Mutations in a minibinder against a bacterial DUF86 domain-containing protein

The target is a bacterial DUF86 domain-containing protein.

Target sequence: MGFVCGCASVCCGRLCVSSRDWIHWVRDILEAIGDIQEYTQGLDPDTFASNKRTLHAVVYCLIVIGEAERHIPEDVKARHPDAPWHSMRGMRNFLVHEYPWVSPSVIWETATKNLPPLVEPLQRMIEAEA

Starting binder sequence: GKIVSPEKLNPPREVEKDGKIFVVFTAWKPKDDKTGTLRVFVYAADKDSDYAVYVEDYKINRTKDDFDAVLDKAVAKAAAQ

Predicted complex (target, then binder):
């Protein structure tokens, strides 16, 4: 009976943290896209541009998307090239640092044309990696 | 590429040049109904920076200038740095 099993110490030293900690960042992106879809529903480019409250809410969601992208590992993003990872981060950087130049039409096109097609690929990404 | 309405800014555009990926944004400041200034912001996807690596203003006449050619010039200058 005299020995404590050294294998238990080695086994306890194995990585117990899931390499999938990044999945919640993808869920944050999906939630932000869903919020944008809700906020823009029933609008057109002109009514969107004239509603500053809605415009600012959409801008916040776009910033969330770009911030969440920064936390996803590069090897994971390389496995899912259908998502425009660089554009997500680029949009956040543009909104934050170049806000005097950002027009409502860029925000509208991003929100209504570029983001909706990403929902299904991002959902599949979560399912494949979970 | 044809000149399109500058008031409708293009969505973000990813461009590959010399094996590198760039993300391009534009902004339009009209002068009159045909001319204005197109500011082009180029971000390098492979750099760990939140700031554009290249920003340039281009005087544009929408009846004669090619927006795609202007963007290509801006990316080429960014890549040459």
């Amino acid at each position: 009976m005299g020995f404590v099993c050294g294998c238990a110490s080695v086994c306890c030293g194995r990585l117990c943290v899931s390499s999938r900690d990044w999945i919640h960042w993808v869920r944050d992106i999906l939630e932000a896209i869903g919020d944008i879809q809700e906020y823009t529903q029933g609008l057109d480019p002109d009514t969107f541009a004239s509603n500053k409250r809605t415009l600012h809410a959409v801008v916040y969601c776009l910033i969330v998307i770009g911030e969440a992208e920064r936390h996803i590992p590069e090897d994971v993003k390389a496995r899912h090239p259908d998502a425009p990872w660089h554009s997500m981060r680029g949009m956040r950087n543009f909104l934050v640092h170049e806000y005097p130049w950002v027009s409502p039409s860029v925000i509208w096109e991003t929100a209504t044309k570029n983001l909706p097609p990403l929902v299904e690929p991002l959902q599949r990404m979560i399912e494949a990696e979970a | 590429g044809k000149i399109v309405s500058p008031e409708k800014l293009n969505p973000p555009r990813e461009v590959e040049k010399d094996g590198k990926i760039f993300v391009v944004f534009t902004a339009w400041k009209p002068k009159d109904d045909k001319t204005g200034t197109l500011r082009v912001f180029v971000y390098a996807a492979d750099k760990d920076s939140d700031y554009a690596v290249y920003v340039e203003d281009y005087k544009i006449n929408r009846t004669k200038d090619d927006f795609d050619a202007v963007l290509d010039k801006a990316v080429a200058k960014a890549a040459a740095q």

None of these binders has been made or assayed, so all structures and effects on binding are predictions.

The first design changes binder phenylalanine 25 to methionine and alanine 27 to leucine, and computed binding goes down. Both sit on the second strand, where Phe25 lies against target Gly90, Met91 and Phe94, and Ala27 against target Trp101. The variant cannot be placed reliably on the target. A flexible chain may replace the flat ring poorly, or leucine may crowd Trp101. The starting binder remains the current lead.

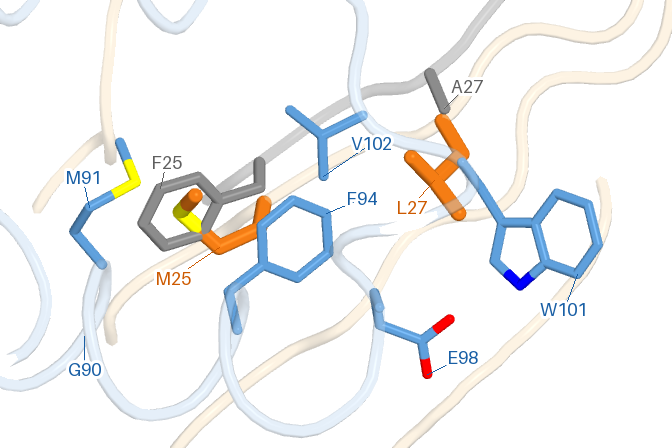
Phenylalanine 25 to methionine and alanine 27 to leucine near target Gly90, Met91, Phe94 and Trp101, with old side chains gray, new ones orange and target residues blue. In every panel, a dashed line is a polar contact in that particular model; a bond that most other predictions lack is treated as absent in the text.

Mutating proline 12 to lysine, on the binder's first strand, leaves computed binding about the same. Pro12 touches target Met91, whereas the lysine finds no lasting partner, suggesting that this contact is dispensable. The mutation is not kept.

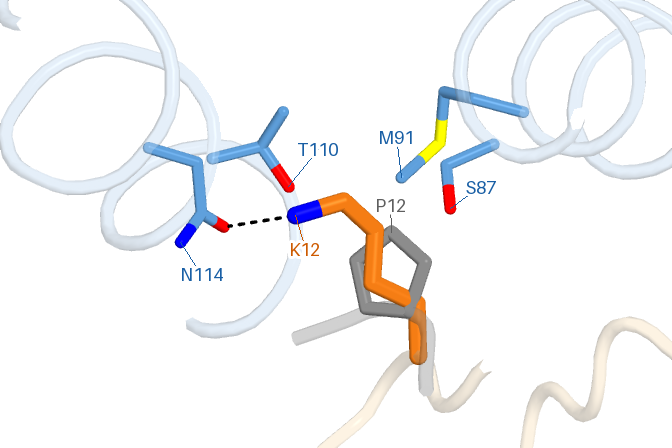
Proline 12 to lysine, with target Ser87, Met91, Thr110 and Asn114.

At the neighboring position, proline 11 to leucine is computed to be roughly neutral. Pro11 rests against target Asn114, and Leu11 forms a backbone hydrogen bond with that residue instead. One interaction appears to substitute for the other, and the current lead stands.

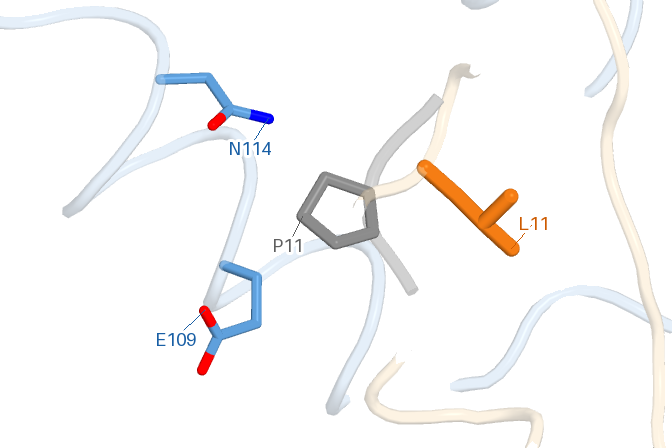
Proline 11 to leucine, with target Glu109 and Asn114.

Changing phenylalanine 25 to leucine together with tyrosine 43 to asparagine is expected to reduce affinity greatly. Binder Tyr43, on the third strand, covers target Asn93 and Phe94, so the design removes rings from both strands that meet Phe94. No dependable complex emerges, plausibly because the smaller side chains leave this surface poorly covered.

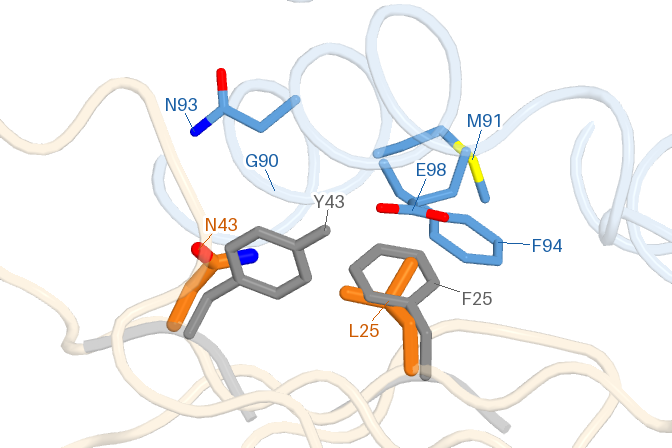
Phenylalanine 25 to leucine and tyrosine 43 to asparagine, with target Gly90, Met91, Asn93 and Phe94.

With isoleucine 21 changed to lysine and valine 23 to threonine, computed binding goes down sharply. Both original side chains project from the binder's second strand onto target His86, and the variant has no well-defined binding mode. Threonine keeps valine's shape but adds a hydroxyl, and lysine adds a charge, so the pair probably spoils a nonpolar seat for the histidine ring.

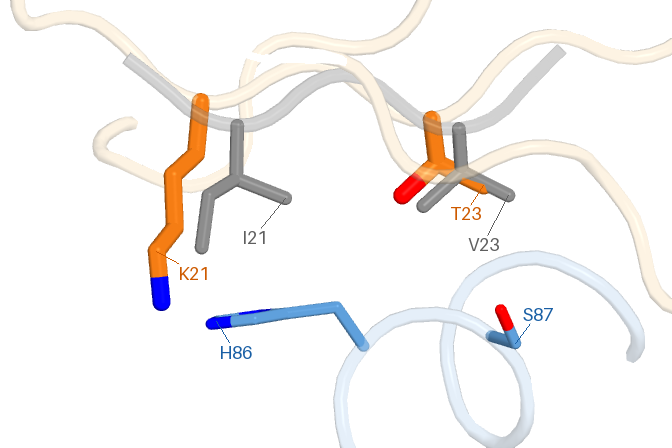
Isoleucine 21 to lysine and valine 23 to threonine, with target His86 and Ser87.

The combination of alanine 27 to serine and lysine 29 to glutamine is computed to be favorable. Binder Ser27 keeps alanine's contact with target Trp101 and adds a hydrogen bond to its backbone, which a methyl group cannot make. Position 29, farther along the strand, only grazes Trp101 before and after. The hydrogen bond is a plausible explanation, although the mutations are not tested separately. This design becomes the current lead.

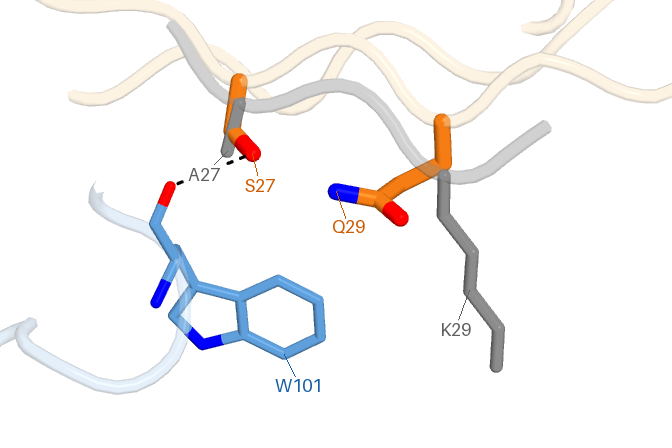
Alanine 27 to serine and lysine 29 to glutamine, with target Trp101.

Isoleucine 21 to histidine, paired with phenylalanine 41 to asparagine, is computed to be strongly unfavorable. Binder Ile21 contacts target His86, while Phe41, on the third strand, spans target Phe94, Glu98 and Trp101. The variant's position is uncertain. Both replacements are more polar, and asparagine is likely too small to bridge the target's aromatic residues.

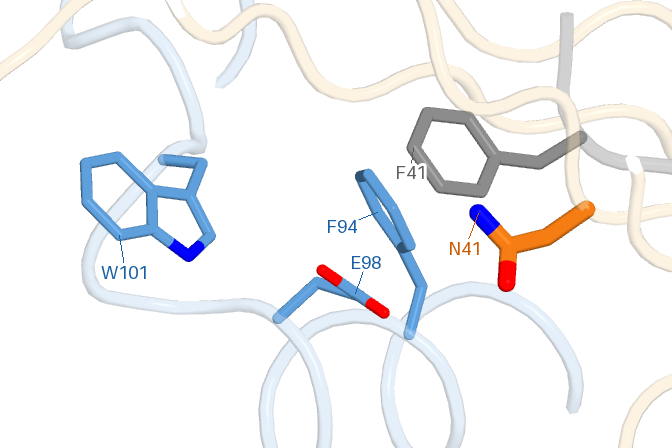
Phenylalanine 41 to asparagine, with target Phe94, Glu98 and Trp101.

When arginine 39 goes to alanine and phenylalanine 41 to tyrosine, computed binding goes down. Binder Arg39 lies against target Trp101, a contact that alanine does not maintain. Tyr41 still meets target Phe94 and Glu98 but also loses Trp101, and binder Pro12 leaves target Ser87. Uncovering the tryptophan is the likely cost, and the current lead is retained.

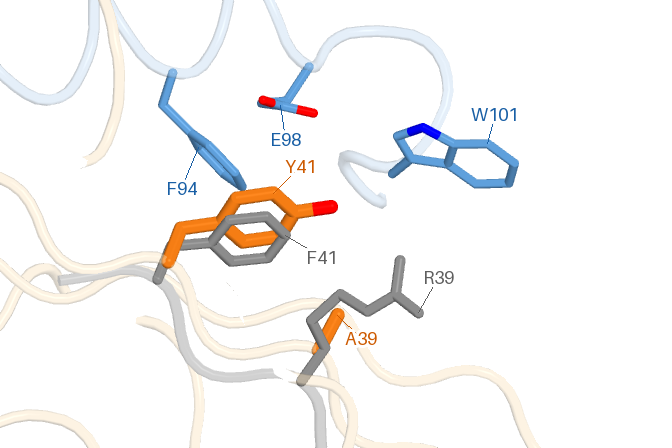
Arginine 39 to alanine and phenylalanine 41 to tyrosine, with target Phe94, Glu98 and Trp101.

The mutations glutamate 7 to aspartate and phenylalanine 25 to glycine are expected to reduce affinity severely. Binder Glu7 is a loop residue without a stable partner, whereas Phe25 covers target Gly90, Met91 and Phe94. The complex cannot be modeled with confidence. Glycine is the more likely cause, since it removes the whole side chain and can also destabilize a strand.

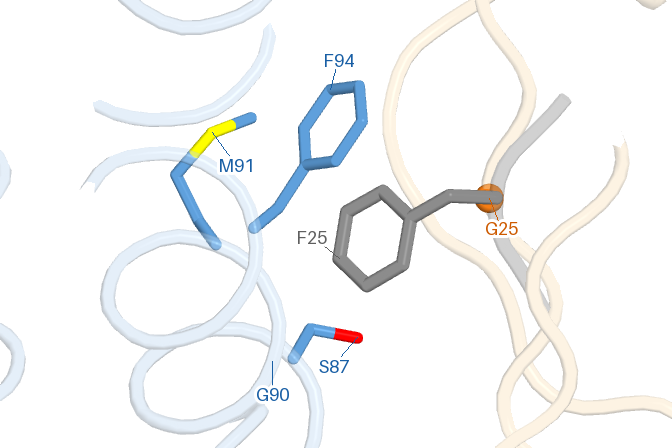
Phenylalanine 25 to glycine, with target Ser87, Gly90, Met91 and Phe94.

Isoleucine 3 to leucine, combined with proline 12 to lysine, is expected to enhance affinity. Binder position 3, in a loop, stays out of steady contact. Position 12 trades target Ser87 for Thr110 and Asn114, perhaps through lysine's longer reach. Binder Glu14 gains packing on target Ser87, while Asp50 loses its contact with target His97. Lysine alone was neutral in the starting binder, so any benefit from it may depend on the other mutations. Both changes enter the current lead.

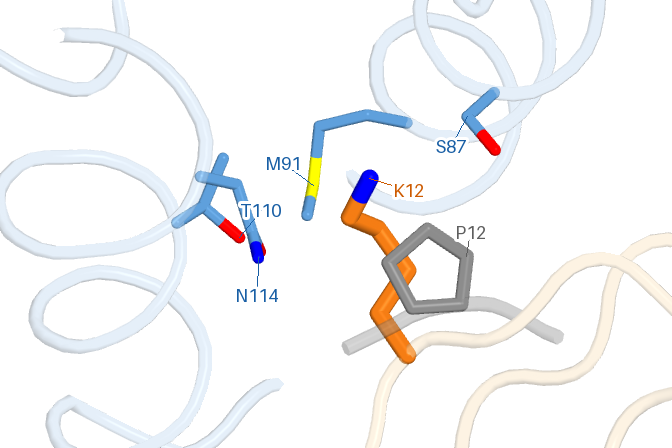
Proline 12 to lysine, with target Ser87, Met91, Thr110 and Asn114.

Computed binding hardly changes when aspartate 50 becomes glutamate. Either acid in this binder loop forms a salt bridge with target Arg92 and touches Asn93. The longer glutamate also hydrogen bonds to target His97, but with no evident benefit, and Asp50 stays.

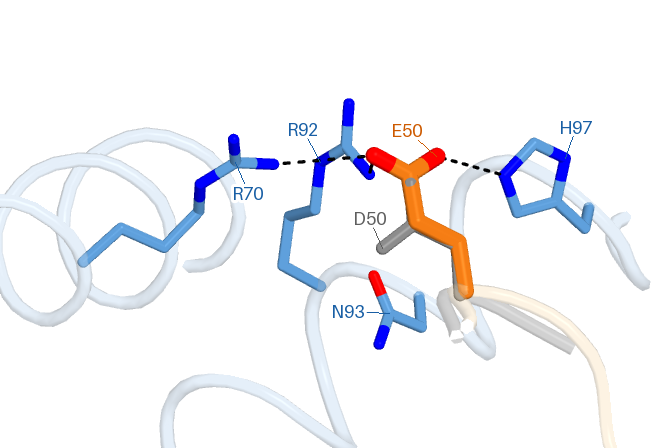
Aspartate 50 to glutamate, with target Arg70, Arg92, Asn93 and His97.

A design with glutamate 7 to valine and arginine 39 to glutamine is computed to be highly unfavorable. Binder position 7 swaps a glancing contact with target Glu109 for one with Val106, and Gln39 only brushes target Trp101. The binder shifts, and its Glu14 loses packing on target Ser87. Arginine's long chain and flat, charged end suit a tryptophan ring, and glutamine may be too short and neutral to replace them.

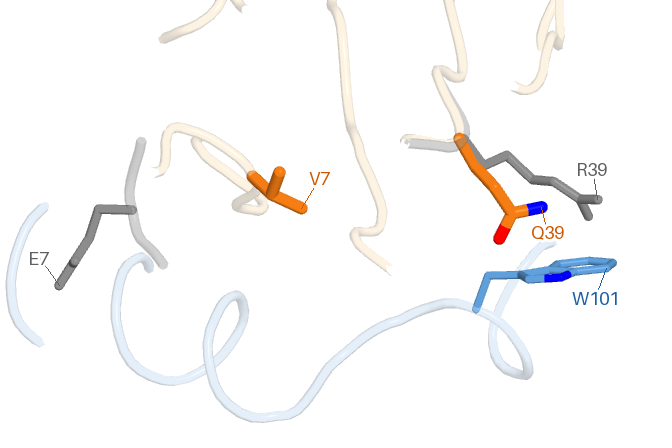
Glutamate 7 to valine and arginine 39 to glutamine, with target Trp101 and the old binder superimposed on the new pose.

After mutation of valine 23 to serine and serine 49 to glutamate, computed binding goes down steeply. Binder Val23 sits against target His86 and Ser87, while loop residue Ser49 scarcely reaches target Asn93. No reliable arrangement is found. As with threonine earlier, a polar residue at position 23 may weaken the packing, though the added charge could also contribute.

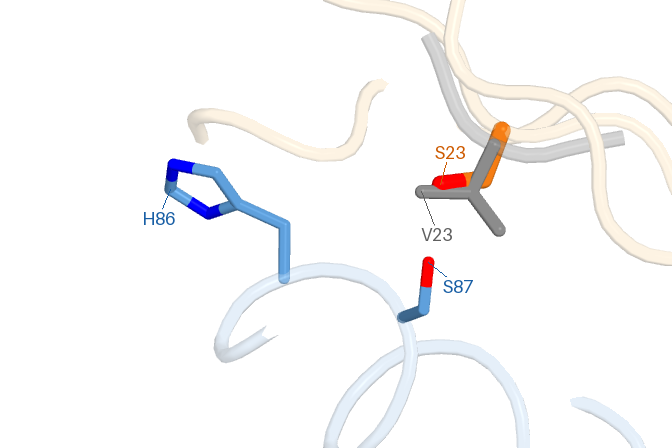
Valine 23 to serine, with target His86 and Ser87.

Replacing glutamate 14 with lysine and isoleucine 21 with threonine is expected to reduce affinity substantially. Binder Glu14, on the first strand, hydrogen bonds to the side chain and backbone of target Ser87, and Ile21 touches target His86. The variant has no trustworthy placement. Lysine cannot accept hydrogen bonds as a carboxylate does, and threonine offers less nonpolar surface, so either could be responsible.

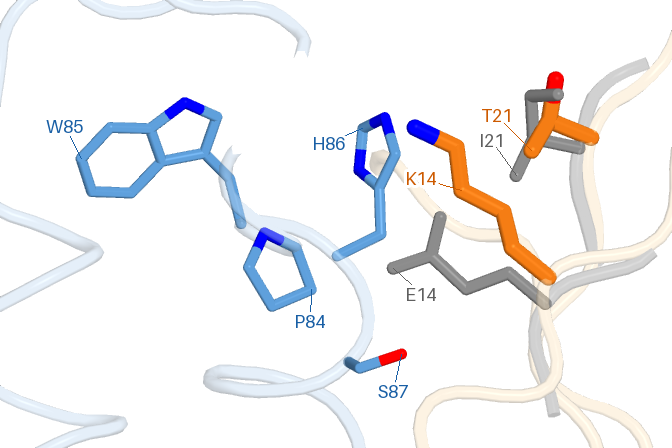
Glutamate 14 to lysine and isoleucine 21 to threonine, with target His86 and Ser87 and the variant superimposed on the earlier design's pose.

Reverting lysine 12 to proline and serine 27 to alanine is computed to be unfavorable. Binder Pro12 only skims target Met91, Thr110 and Asn114, and Ala27 keeps the packing on target Trp101 but loses the hydrogen bond. Because binder Leu3 and Gln29 are still present, the result suggests that Lys12, Ser27 or both contribute to the earlier gains. Both stay in the current lead.

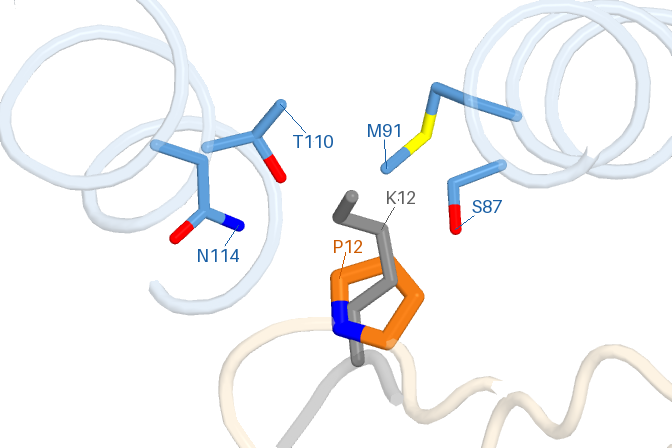
Lysine 12 to proline, with target Ser87, Met91, Thr110 and Asn114.

For proline 6 to phenylalanine with alanine 45 to lysine, computed binding goes down by a wide margin. Both are binder loop positions: Pro6 has no steady partner, and Ala45 sits against target His86. The variant's binding mode is unresolved. Lysine may be too long or too charged for the space beside His86, but an effect of the new ring cannot be excluded.

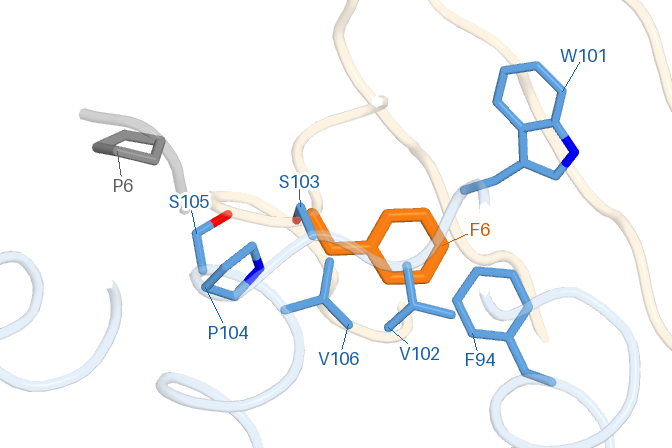
Proline 6 to phenylalanine, with target residues including Trp101, Ser103 and Val106 and the variant superimposed on the earlier design's pose.

Glutamate 14 to lysine, this time with phenylalanine 41 to methionine, is computed to be very unfavorable. The design removes the binder's carboxylate at target Ser87 and its ring among target Phe94, Glu98 and Trp101, and yields no credible complex. Methionine is hydrophobic but may lack the flat shape this site favors. Its effect cannot be separated from the charge reversal.

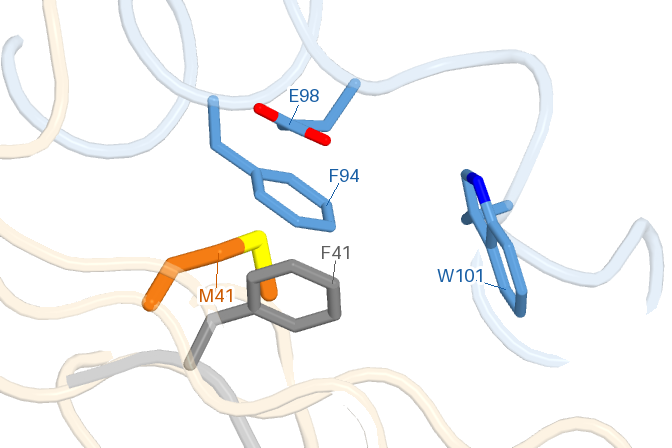
Phenylalanine 41 to methionine, with target Phe94, Glu98 and Trp101.

Mutating proline 6 to glutamate and glutamate 14 to alanine is expected to reduce affinity. Binder position 6 still makes no sustained contact, while Ala14 loses the hydrogen bonds to target Ser87 and only just reaches it. This points to a useful role for the carboxylate, and the current lead is unchanged.

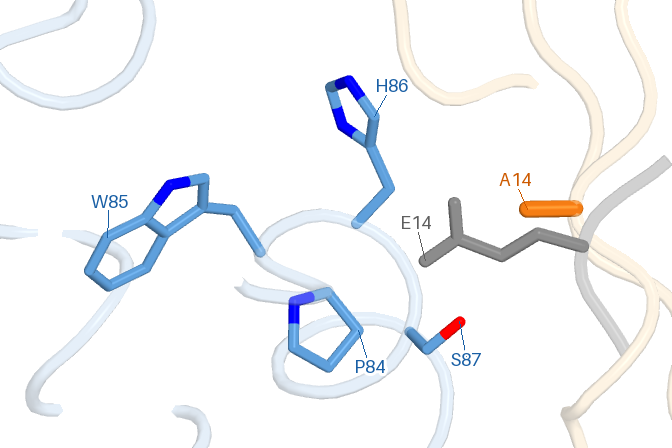
Glutamate 14 to alanine, with target Pro84, Trp85, His86 and Ser87.

With proline 11 mutated to serine, computed binding goes up sharply. Binder position 11 itself contributes little contact, brushing target Glu109 before and Val106 after. Its neighbors gain instead: binder Asn10 now rests on target Ser103, and Lys12 hydrogen bonds to target Thr110. Removing the rigid proline may let this segment settle against the target. Leucine was neutral here before Lys12 was present, so the effect may depend on that neighbor or on serine's small, polar side chain. This design becomes the current lead.

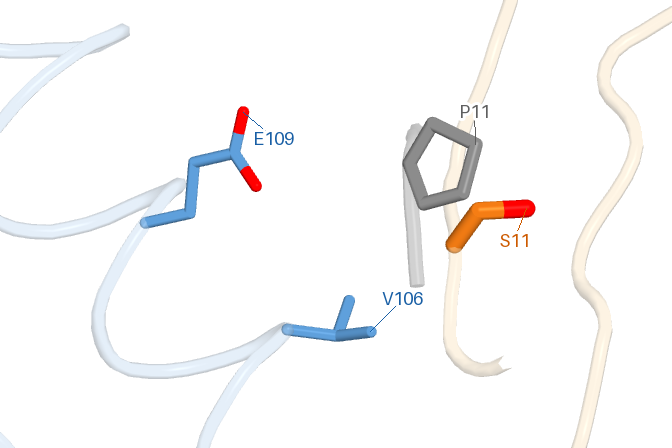
Proline 11 to serine, with target Val106 and Glu109.

That design is the best overall, with a confidently modeled interface and computed binding far above the starting binder's. It carries isoleucine 3 to leucine, proline 11 to serine, proline 12 to lysine, alanine 27 to serine and lysine 29 to glutamine.

Final binder sequence: GKLVSPEKLNSKREVEKDGKIFVVFTSWQPKDDKTGTLRVFVYAADKDSDYAVYVEDYKINRTKDDFDAVLDKAVAKAAAQ

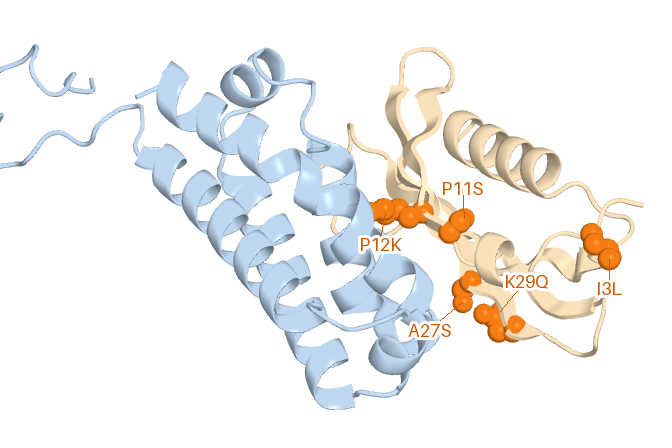
The whole final complex, with the target pale blue, the binder pale orange and side chains that differ from the start as orange spheres.

The predictions favor an aromatic center on the binder's strands, with Phe25, Phe41 and Tyr43 around target Phe94. At target Trp101, they favor the long, charged binder Arg39 and a small hydrogen-bonding residue such as Ser27, with Gln29 alongside. Target His86 appears to suit the nonpolar binder residues Ile21, Val23 and Ala45.

Around this center, the favored binder has Glu14 hydrogen bonding to target Ser87, either acid at position 50 opposite target Arg92, and Tyr51 against target His97. Serine at binder position 11 is favored next to Lys12, which in the final model hydrogen bonds to target Thr110 and Asn114.

The predictions argue against removing the binder's interface rings, shortening Arg39, replacing Glu14, or putting polar or charged residues at positions 21, 23 and 45. These cautions all come from paired mutations, so they identify sensitive regions more firmly than individual residues.